# Designing an antibody Fv against a bacterial L-PSP family endoribonuclease

An arginine on a β-strand, able to pair with carboxylates and donate hydrogen bonds, was the most distinctive residue of the site on this target, a bacterial endoribonuclease L-PSP family protein. Helices and loops made up most of the remaining site.

Target sequence: MQKIDRVPSGHAGRSRSCAYADLIWTVATSPDTSLDIAGQTHQALNSLSASLAGLGSDHSRMLSALILLADMRDKPLVDEIWAQWIGDDPQHWPQRACYGVDLGGKLLIEIIVTAVLGSADGA

Starting Fv: VH: QVQLVQSGAEVKKPGASVKVSCKAFGYTFTEYYMHWVRQAPGQGLEWVGWIDIDYDWPRYAQKFQGRVTMTRDTSISTAYMELSRLRSDDTAVYYCARGSWRNPLTLASWGQGTMVTVSS VL: DIQMTQSPSSVSASVGDRVTIACQASQYIGSDLNWYQQRPGKAPQLLIYKASSLQSGVPSRFSGSGSGTDFTLTINSLQPEDFATYYCQQNLRLPLTFGGGTKLEIK

In silico complex, binder last:
Amino acid sequence: MQKIDRVPSGHAGRSRSCAYADLIWTVATSPDTSLDIAGQTHQALNSLSASLAGLGSDHSRMLSALILLADMRDKPLVDEIWAQWIGDDPQHWPQRACYGVDLGGKLLIEIIVTAVLGSADGA
Amino acid sequence: QVQLVQSGAEVKKPGASVKVSCKAFGYTFTEYYMHWVRQAPGQGLEWVGWIDIDYDWPRYAQKFQGRVTMTRDTSISTAYMELSRLRSDDTAVYYCARGSWRNPLTLASWGQGTMVTVSS
Amino acid sequence: DIQMTQSPSSVSASVGDRVTIACQASQYIGSDLNWYQQRPGKAPQLLIYKASSLQSGVPSRFSGSGSGTDFTLTINSLQPEDFATYYCQQNLRLPLTFGGGTKLEIK
């Protein structure tokens, strides 16, 4: 009855995003890991915006966001960039947690999101 | 620095197909989304669709679903839009536009446009 | 789809004037609103993104304001090269949608 929509990742064994019913799961990282934390955060959020849009959603429809940082000392700057990106309307803010974790290589940030589809207004 | 160069004008009959090309210069082609936007004479702008260049994954506006195909060739940094079963109301200038590095849904760089005329 | 409504559809003004152009979204879009300038016979060019941020190389006489559903583009001290059509565009959600355009004519 309900099928799972999958966005390809280019990697065997995993999807970039999935959608089922009105729920969306997606993970975002920076495609250019040579950038500093500010650059990687901007690119991760850019990728997240594209993934949500491609599935008929947007950043105002997120339920949860988990921010994983290679170095928790970066959290204040990441929080500033996040605040600019998410905006100042509390009706748009997801549940959010932020943890320090070994991400491997040069990856500084990874963002795991669940969201819902956008409003179903007619064309 | 960033430059998008499109193929030349096309004149087509109803029912035919057209394929417009957009060659990218001055940036890493696979790192950005490419959009296609059209503008009928004297009219506004209409989004046709976009393609994730890296993963070859397009999305189309509903009104074009089934008639448009967006592809790319990364070896020559070129994106393509093919529109089939043309009708007179497909007459328009077709633009390619690249997403910005800050936001893939912001159209920061535009090609010069390709006029497609559909007439009997 | 999110519909974008611009007003006025055209305006005539003199060099040095202040001109405002309105754009309204059919639903809340926060600050996810861009403005483009299109000179006659040319491709559109990004002017303002995120409702109020000037694109690199855009003169400071251009400014954008608003959030939610109501947005304004303002041109202070209109110059002859500002003769163009202006489009707003929401970039919150696909499909991308544009306002109908505002043609600015210099008297």
């Amino acid at each position: 009855m309900q099928k799972i929509d999958r966005v390809p990742s280019g990697h065997a064994g995993r999807s970039r995003s999935c959608a089922y019913a009105d729920l969306i799961w997606t993970v975002a990282t920076s495609p250019d890991t040579s950038l500093d934390i500010a650059g990687q955060t901007h690119q991760a959020l850019n990728s997240l915006s594209a993934s949500l849009a491609g599935l008929g959603s947007d950043h105002s429809r997120m339920l949860s966001a988990l921010i994983l940082l290679a170095d928790m000392r970066d959290k204040p700057l990441v929080d500033e960039i996040w605040a600019q990106w998410i905006g100042d309307d509390p009706q748009h803010w997801p549940q959010r947690a932020c943890y320090g974790v070994d991400l491997g290589g040069k990856l500084l940030i990874e963002i795991i999101v669940t969201a819902v589809l956008g409003s179903a207004d007619g064309a | 620095q960033v430059q998008l160069v499109q193929s030349g004008a096309e004149v087509k009959k109803p029912g035919a197909s057209v394929k417009v090309s957009c060659k990218a210069f001055g940036y890493t082609f696979t790192e950005y989304y490419m959009h296609w936007v059209r503008q009928a004479p004297g009219q506004g702008l209409e989004w046709v669709g976009w393609i994730d260049i890296d993963y070859d994954w397009p999305r189309y506006a509903q009104k074009f679903q089934g008639r448009v195909t967006m592809t790319r060739d990364t070896s020559i940094s070129t994106a393509y839009m093919e529109l089939s079963r043309l009708r007179s109301d497909d007459t328009a200038v077709y633009y390619c536009a690249r997403g910005s590095w800050r936001n893939p849904l912001t159209l920061a760089s535009w090609g010069q446009g390709t006029m497609v005329t559909v007439s009997s | 789809d999110i519909q974008m409504t611009q007003s006025p559809s055209s305006v005539s003004a003199s060099v040095g004037d202040r001109v405002t152009i309105a754009c309204q979204a059919s639903q809340y879009i926060g600050s996810d609103l861009n403005w483009y300038q299109q000179r006659p016979g040319k491709a559109p060019q990004l002017l303002i993104y995120k409702a109020s941020s000037l694109q690199s190389g855009v003169p400071s006489r251009f400014s954008g304001s608003g959030s939610g559903t109501d947005f304004t583009l303002t041109i202070n001290s209109l110059q002859p090269e500002d003769f163009a059509t202006y489009y707003c565009q929401q970039n919150l959600r696909l499909p991308l949608t544009f306002g109908g355009g505002t043609k600015l004519e210099i008297k």

All structures and effects on binding were computed rather than measured, and the predictions may be mistaken. Binder residues are marked HC (heavy chain) or LC (light chain), and unmarked residues belong to the target. Numbering is sequential along each chain. Each mutant was made from and compared with the parent, the best design up to that point.

1. LC Arg93→Lys/Leu94→Phe changed two neighbours in CDR-L3, whose contacts were unknown because the starting Fv could not be placed reliably on the target. The pair was expected to hurt binding and was dropped. The mutant had no dependable placement either, so contacts could not explain the result.

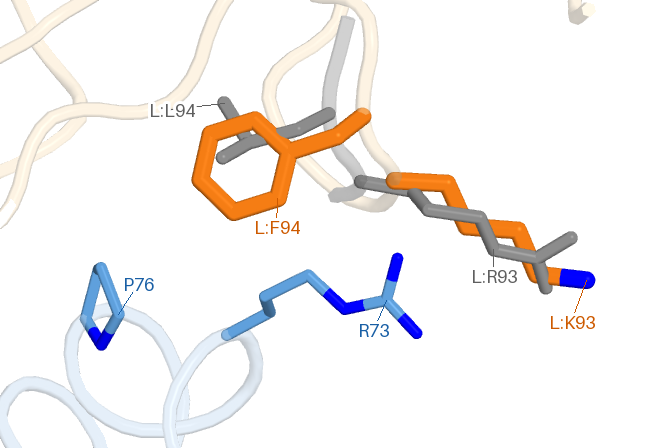
LC Arg93→Lys/Leu94→Phe is shown near target Arg73 and Pro76, with the parent laid onto the mutant's pose, old side chains in gray, new ones in orange and target residues in blue. Here and below, any dashes link polar atoms that lie close in one sampled model; the text counts only contacts that most of the models share.

2. HC Tyr55→Asp put a short acid in place of a CDR-H2 aromatic ring whose contacts were likewise unknown. This mutation was expected to help, and the mutant became the parent. In a now well-defined complex, HC Asp55 lay against Ser9 and formed a salt bridge with Arg16. Pairing with that positive charge probably helped fix the antibody's position.

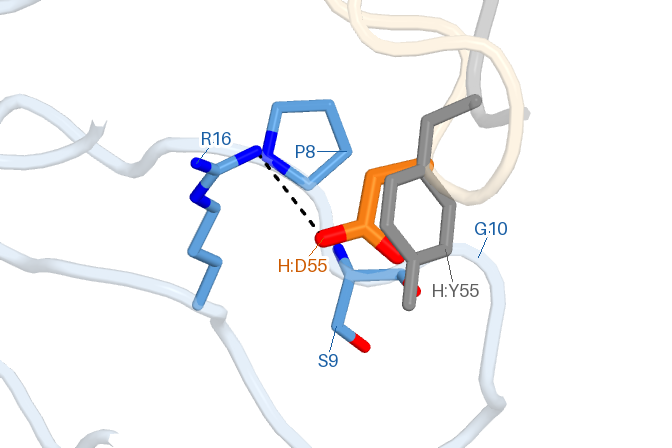
HC Tyr55→Asp is shown with target Pro8, Ser9, Gly10 and Arg16.

3. HC Trp50→Tyr altered a CDR-H2 residue that rested on the helical Ala50. It was expected to hurt badly, so the tryptophan stayed. The mutant no longer settled into a reliable binding position. Alanine offers only a methyl group, and the broad indole may have covered it in a way that a smaller phenol could not.

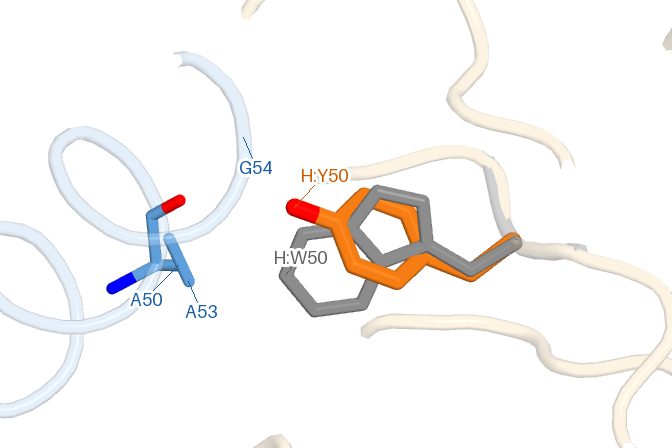
HC Trp50→Tyr is overlaid on the parent's pose beside target Ala50, Ala53 and Gly54.

4. LC Asn91→Gly removed a CDR-L3 side chain that had no consistent contact with the target. The change was expected to help and was carried forward. Glycine made no lasting contact either, but LC Leu92 now lay against His59, while LC Arg93 came close to the similarly charged Arg61. The benefit was presumably indirect, perhaps because glycine let the loop adjust its fit.

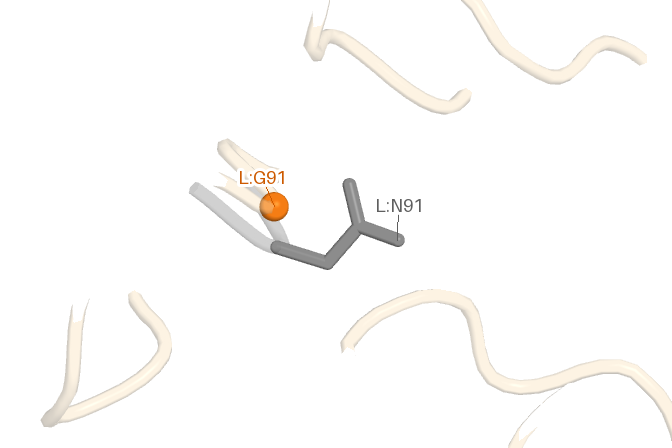
LC Asn91→Gly is shown with no target residue near enough to draw.

5. HC Glu31→Phe exchanged a CDR-H1 acid, which sat near the negatively charged Asp32, for a nonpolar ring. The mutation was expected to hurt severely, and the parent was kept. No trustworthy model of the complex emerged. Separating like charges would ordinarily be favorable, so the known contacts did not account for this loss.

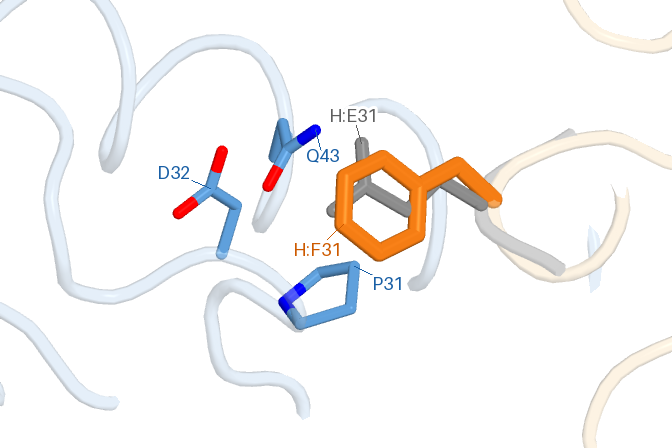
HC Glu31→Phe is shown with target Pro31, Asp32 and Gln43.

6. HC Leu105→Ile/LC Arg93→His involved both CDR3 loops. The leucine had rested on Ala53, and the arginine had formed a salt bridge with Asp58 while lying near Arg61. Together the mutations were expected to hurt greatly, and neither was retained. The binding position became uncertain. Isoleucine's branching near the backbone may have spoiled the fit to the helix, or the shorter, mostly neutral histidine may have lost the salt bridge, but the effects could not be separated.

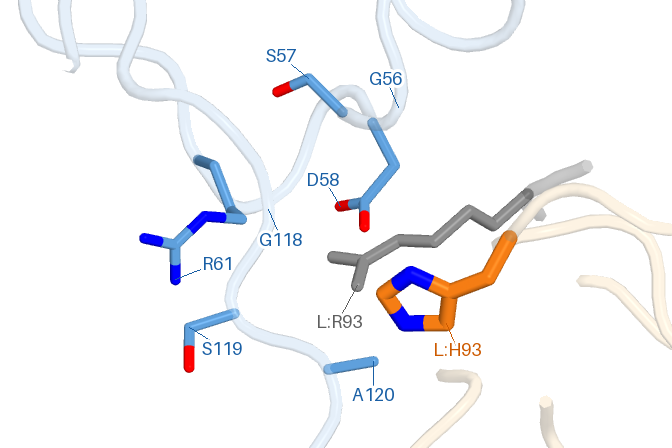
LC Arg93→His is overlaid on the parent's pose near target residues including Asp58, Arg61 and Gly118.

7. HC Trp57→Tyr reduced the size of a CDR-H2 ring that touched Val7 and Gly54. It was expected to hurt and was set aside. Tyrosine still reached Val7 but met Pro8 instead of Gly54, and LC Leu92 lost its contact with His59. The larger indole seemed better able to span the strand and the helix.

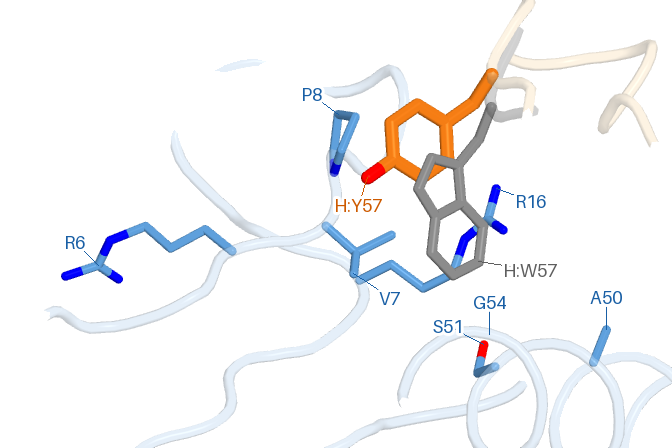
HC Trp57→Tyr is shown among target residues including Val7, Pro8, Arg16 and Gly54.

8. HC Trp57→Thr replaced the same ring, still lying on Val7 and Gly54, with a small polar side chain. This was expected to hurt a great deal, and the parent stood. Threonine made no persistent contact. Although HC Asp54 gained a hydrogen bond to Ser47, HC Tyr33 lost its bond to Arg16, HC Pro104 left Ala50, and LC Leu92 left His59. The order of tryptophan, then tyrosine, then threonine suggested that a large aromatic surface here supported the wider interface.

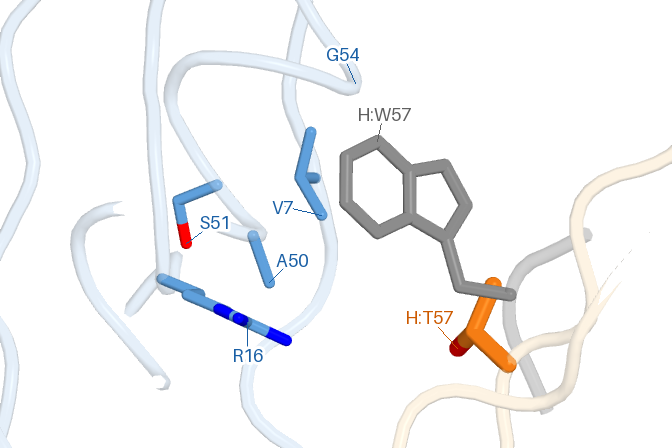
HC Trp57→Thr is shown with target Val7, Arg16, Ala50, Ser51 and Gly54.

9. HC Arg102→Tyr changed a CDR-H3 residue that was hydrogen-bonded to His42. The exchange was expected to help, and it entered the parent. Tyrosine only grazed Asn46, but neighbouring HC Trp101 gained a backbone hydrogen bond with Gln43, while LC Asp32 lost a hydrogen bond to His59. The gain may have come from better seating of the loop, since the ring itself touched so little.

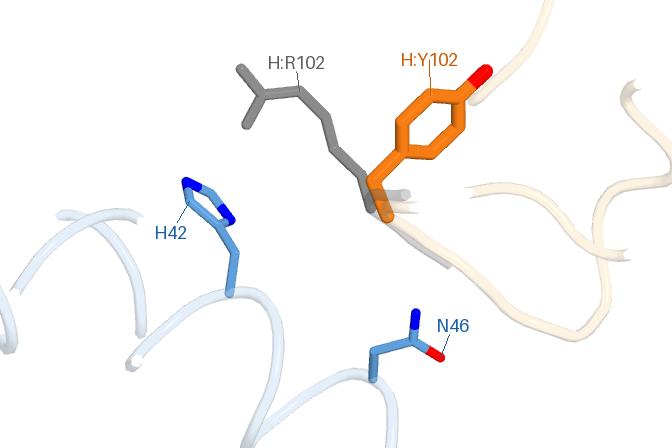
HC Arg102→Tyr is shown beside target His42 and Asn46.

10. HC Asp52→Glu added a methylene group to a CDR-H2 acid that formed a salt bridge with Arg16. The longer side chain was expected to hurt and was not adopted. The salt bridge survived, but HC Trp57 lost contact with Leu55. Fitting the extra length probably disturbed nearby packing, so conserving the charge was not enough.

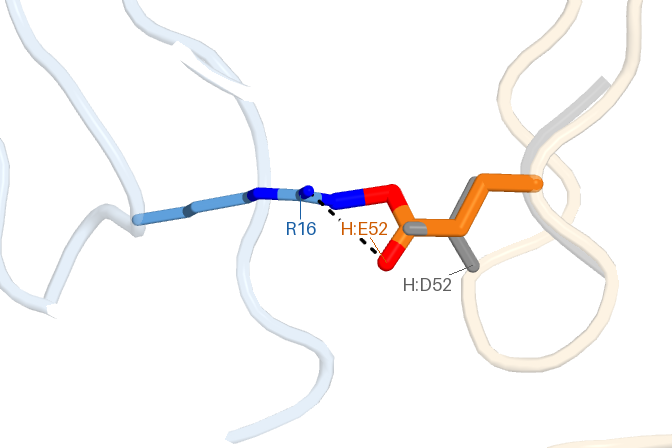
HC Asp52→Glu is shown with target Arg16.

11. HC Asp55→Thr/Asn103→Tyr replaced the acid that touched Ser9 and paired with Arg16, along with a CDR-H3 asparagine that brushed Asn46. The combination was expected to hurt, leaving the parent unchanged. HC Thr55 lay against Pro8 with no salt bridge, and HC Tyr103 only skimmed Asn46. HC Trp57 also picked up Pro8, while HC Trp101 lost Gly39 and His42. The missing charge pair was a plausible cause, although neither mutation was tested alone.

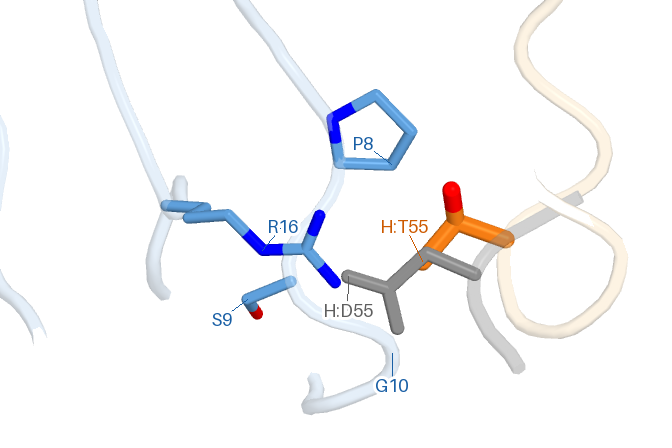
HC Asp55→Thr is shown with target Pro8, Ser9, Gly10 and Arg16.

12. HC Gly99→Met/Trp101→Asp redistributed bulk in CDR-H3. The glycine had no regular contact, whereas the tryptophan lay on Gly39, His42 and Gln43 and made backbone hydrogen bonds with Gln43 and Asn46. The pair was expected to help, and both mutations were kept. Each new residue made only glancing contact with Asn46, so the contacts did not explain the gain, and neither mutation could be credited alone.

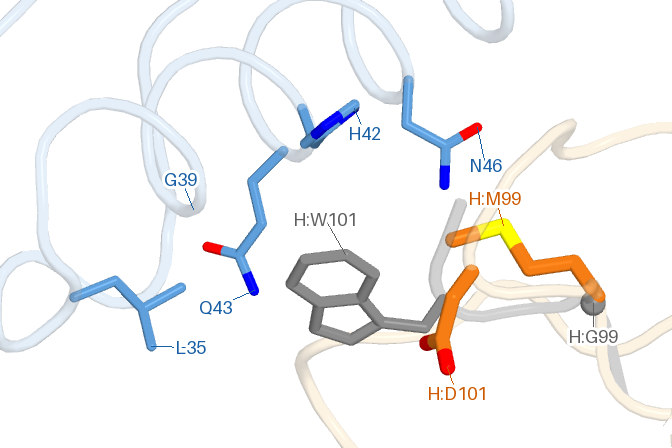
HC Gly99→Met/Trp101→Asp is shown with target Leu35, Gly39, His42, Gln43 and Asn46.

13. HC Glu31→Ser/LC Leu92→Tyr changed the glutamate lying against the like-charged Asp32 and a leucine resting on Asp58. Binding was expected to stay about the same, and the parent was retained. HC Ser31 touched Pro31, and LC Tyr92 kept the contact with Asp58. Either both replacements were tolerated or their effects cancelled.

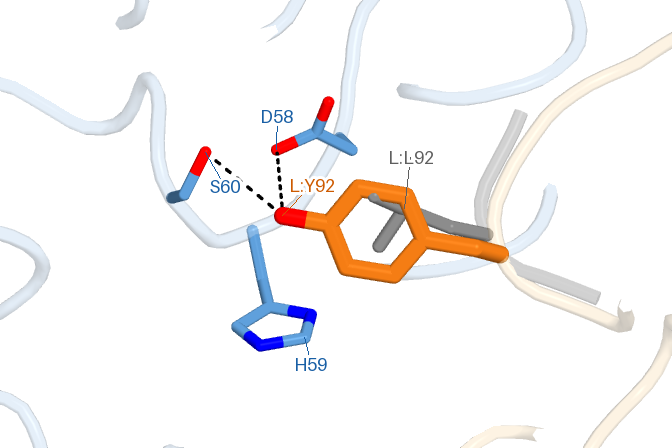
LC Leu92→Tyr is shown beside target Asp58, His59 and Ser60.

14. HC Glu31→Phe/Asn103→Gly replaced the glutamate beside Asp32 and an asparagine that by then made a backbone hydrogen bond with Asn46. These mutations were expected to help and were carried forward. HC Phe31 lay across Pro31 and Asp32, HC Gly103 scarcely reached Asn46, and LC Arg93 gained packing against Asp58. An aromatic ring suits a proline surface and avoids charge repulsion, yet this same phenylalanine had been strongly disfavored in mutant 5. Its effect may have depended on the accompanying glycine or the intervening CDR-H3 changes, or the glycine may have supplied the gain.

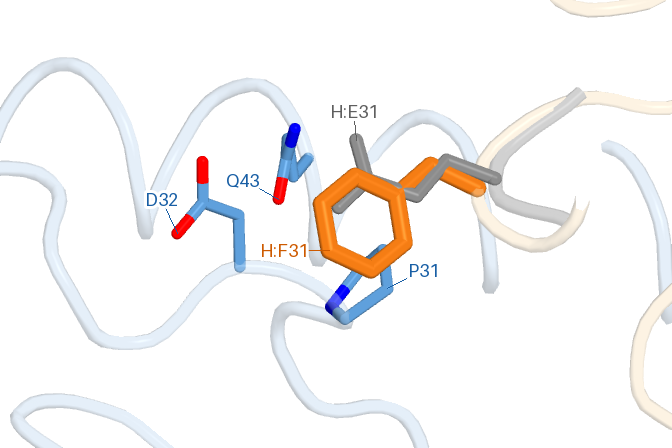
HC Glu31→Phe is shown near target Pro31, Asp32 and Gln43.

Mutant 14 was the best design overall, with a confidently modelled interface and far better predicted binding than the start. It carried HC Glu31→Phe/Tyr55→Asp/Gly99→Met/Trp101→Asp/Arg102→Tyr/Asn103→Gly and LC Asn91→Gly.

Final Fv: VH: QVQLVQSGAEVKKPGASVKVSCKAFGYTFTFYYMHWVRQAPGQGLEWVGWIDIDDDWPRYAQKFQGRVTMTRDTSISTAYMELSRLRSDDTAVYYCARMSDYGPLTLASWGQGTMVTVSS VL: DIQMTQSPSSVSASVGDRVTIACQASQYIGSDLNWYQQRPGKAPQLLIYKASSLQSGVPSRFSGSGSGTDFTLTINSLQPEDFATYYCQQGLRLPLTFGGGTKLEIK

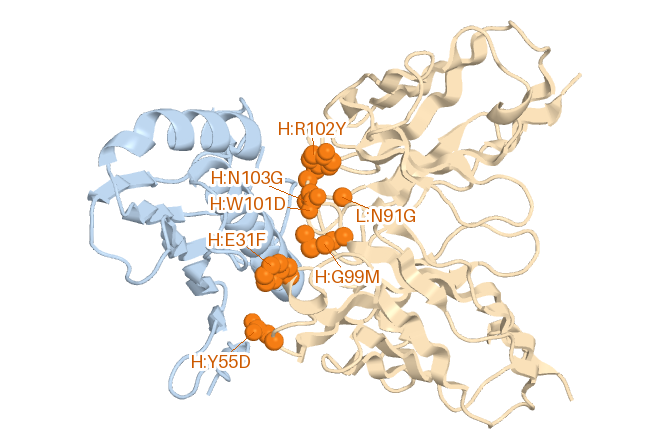
The whole final complex is shown with the target in pale blue, the binder in pale orange and the side chains that differ from the start as orange spheres.

The predictions favored a binder that met Arg16 with short acids at HC 52 and HC 55 and a hydrogen bond from HC Tyr33. They also favored broad aromatic rings beside this polar cluster, with HC Trp50 on Ala50 and HC Trp57 across Val7, Arg16, Gly54 and Leu55. Largely nonpolar side chains covered the helix from Asn46 to Ala53, namely HC Met99, HC Pro104, HC Leu105 and LC Leu94, while HC Asp101 and HC Arg59 added hydrogen bonds at Asn46 and Gly54. On the target's loops, the positive LC Arg93 paired with Asp58. Glycine was preferred to asparagine at LC 91 and tyrosine to arginine at HC 102, probably for loop fit.

The predictions argued against shrinking either CDR-H2 tryptophan or lengthening the acid at HC 52. Less certainly, since the evidence came from double mutants, they disfavored threonine at HC 55 and changes to HC Leu105 or LC Arg93. Phenylalanine at HC 31 was favored only alongside the remodelled CDR-H3, so its value had to be judged in that context.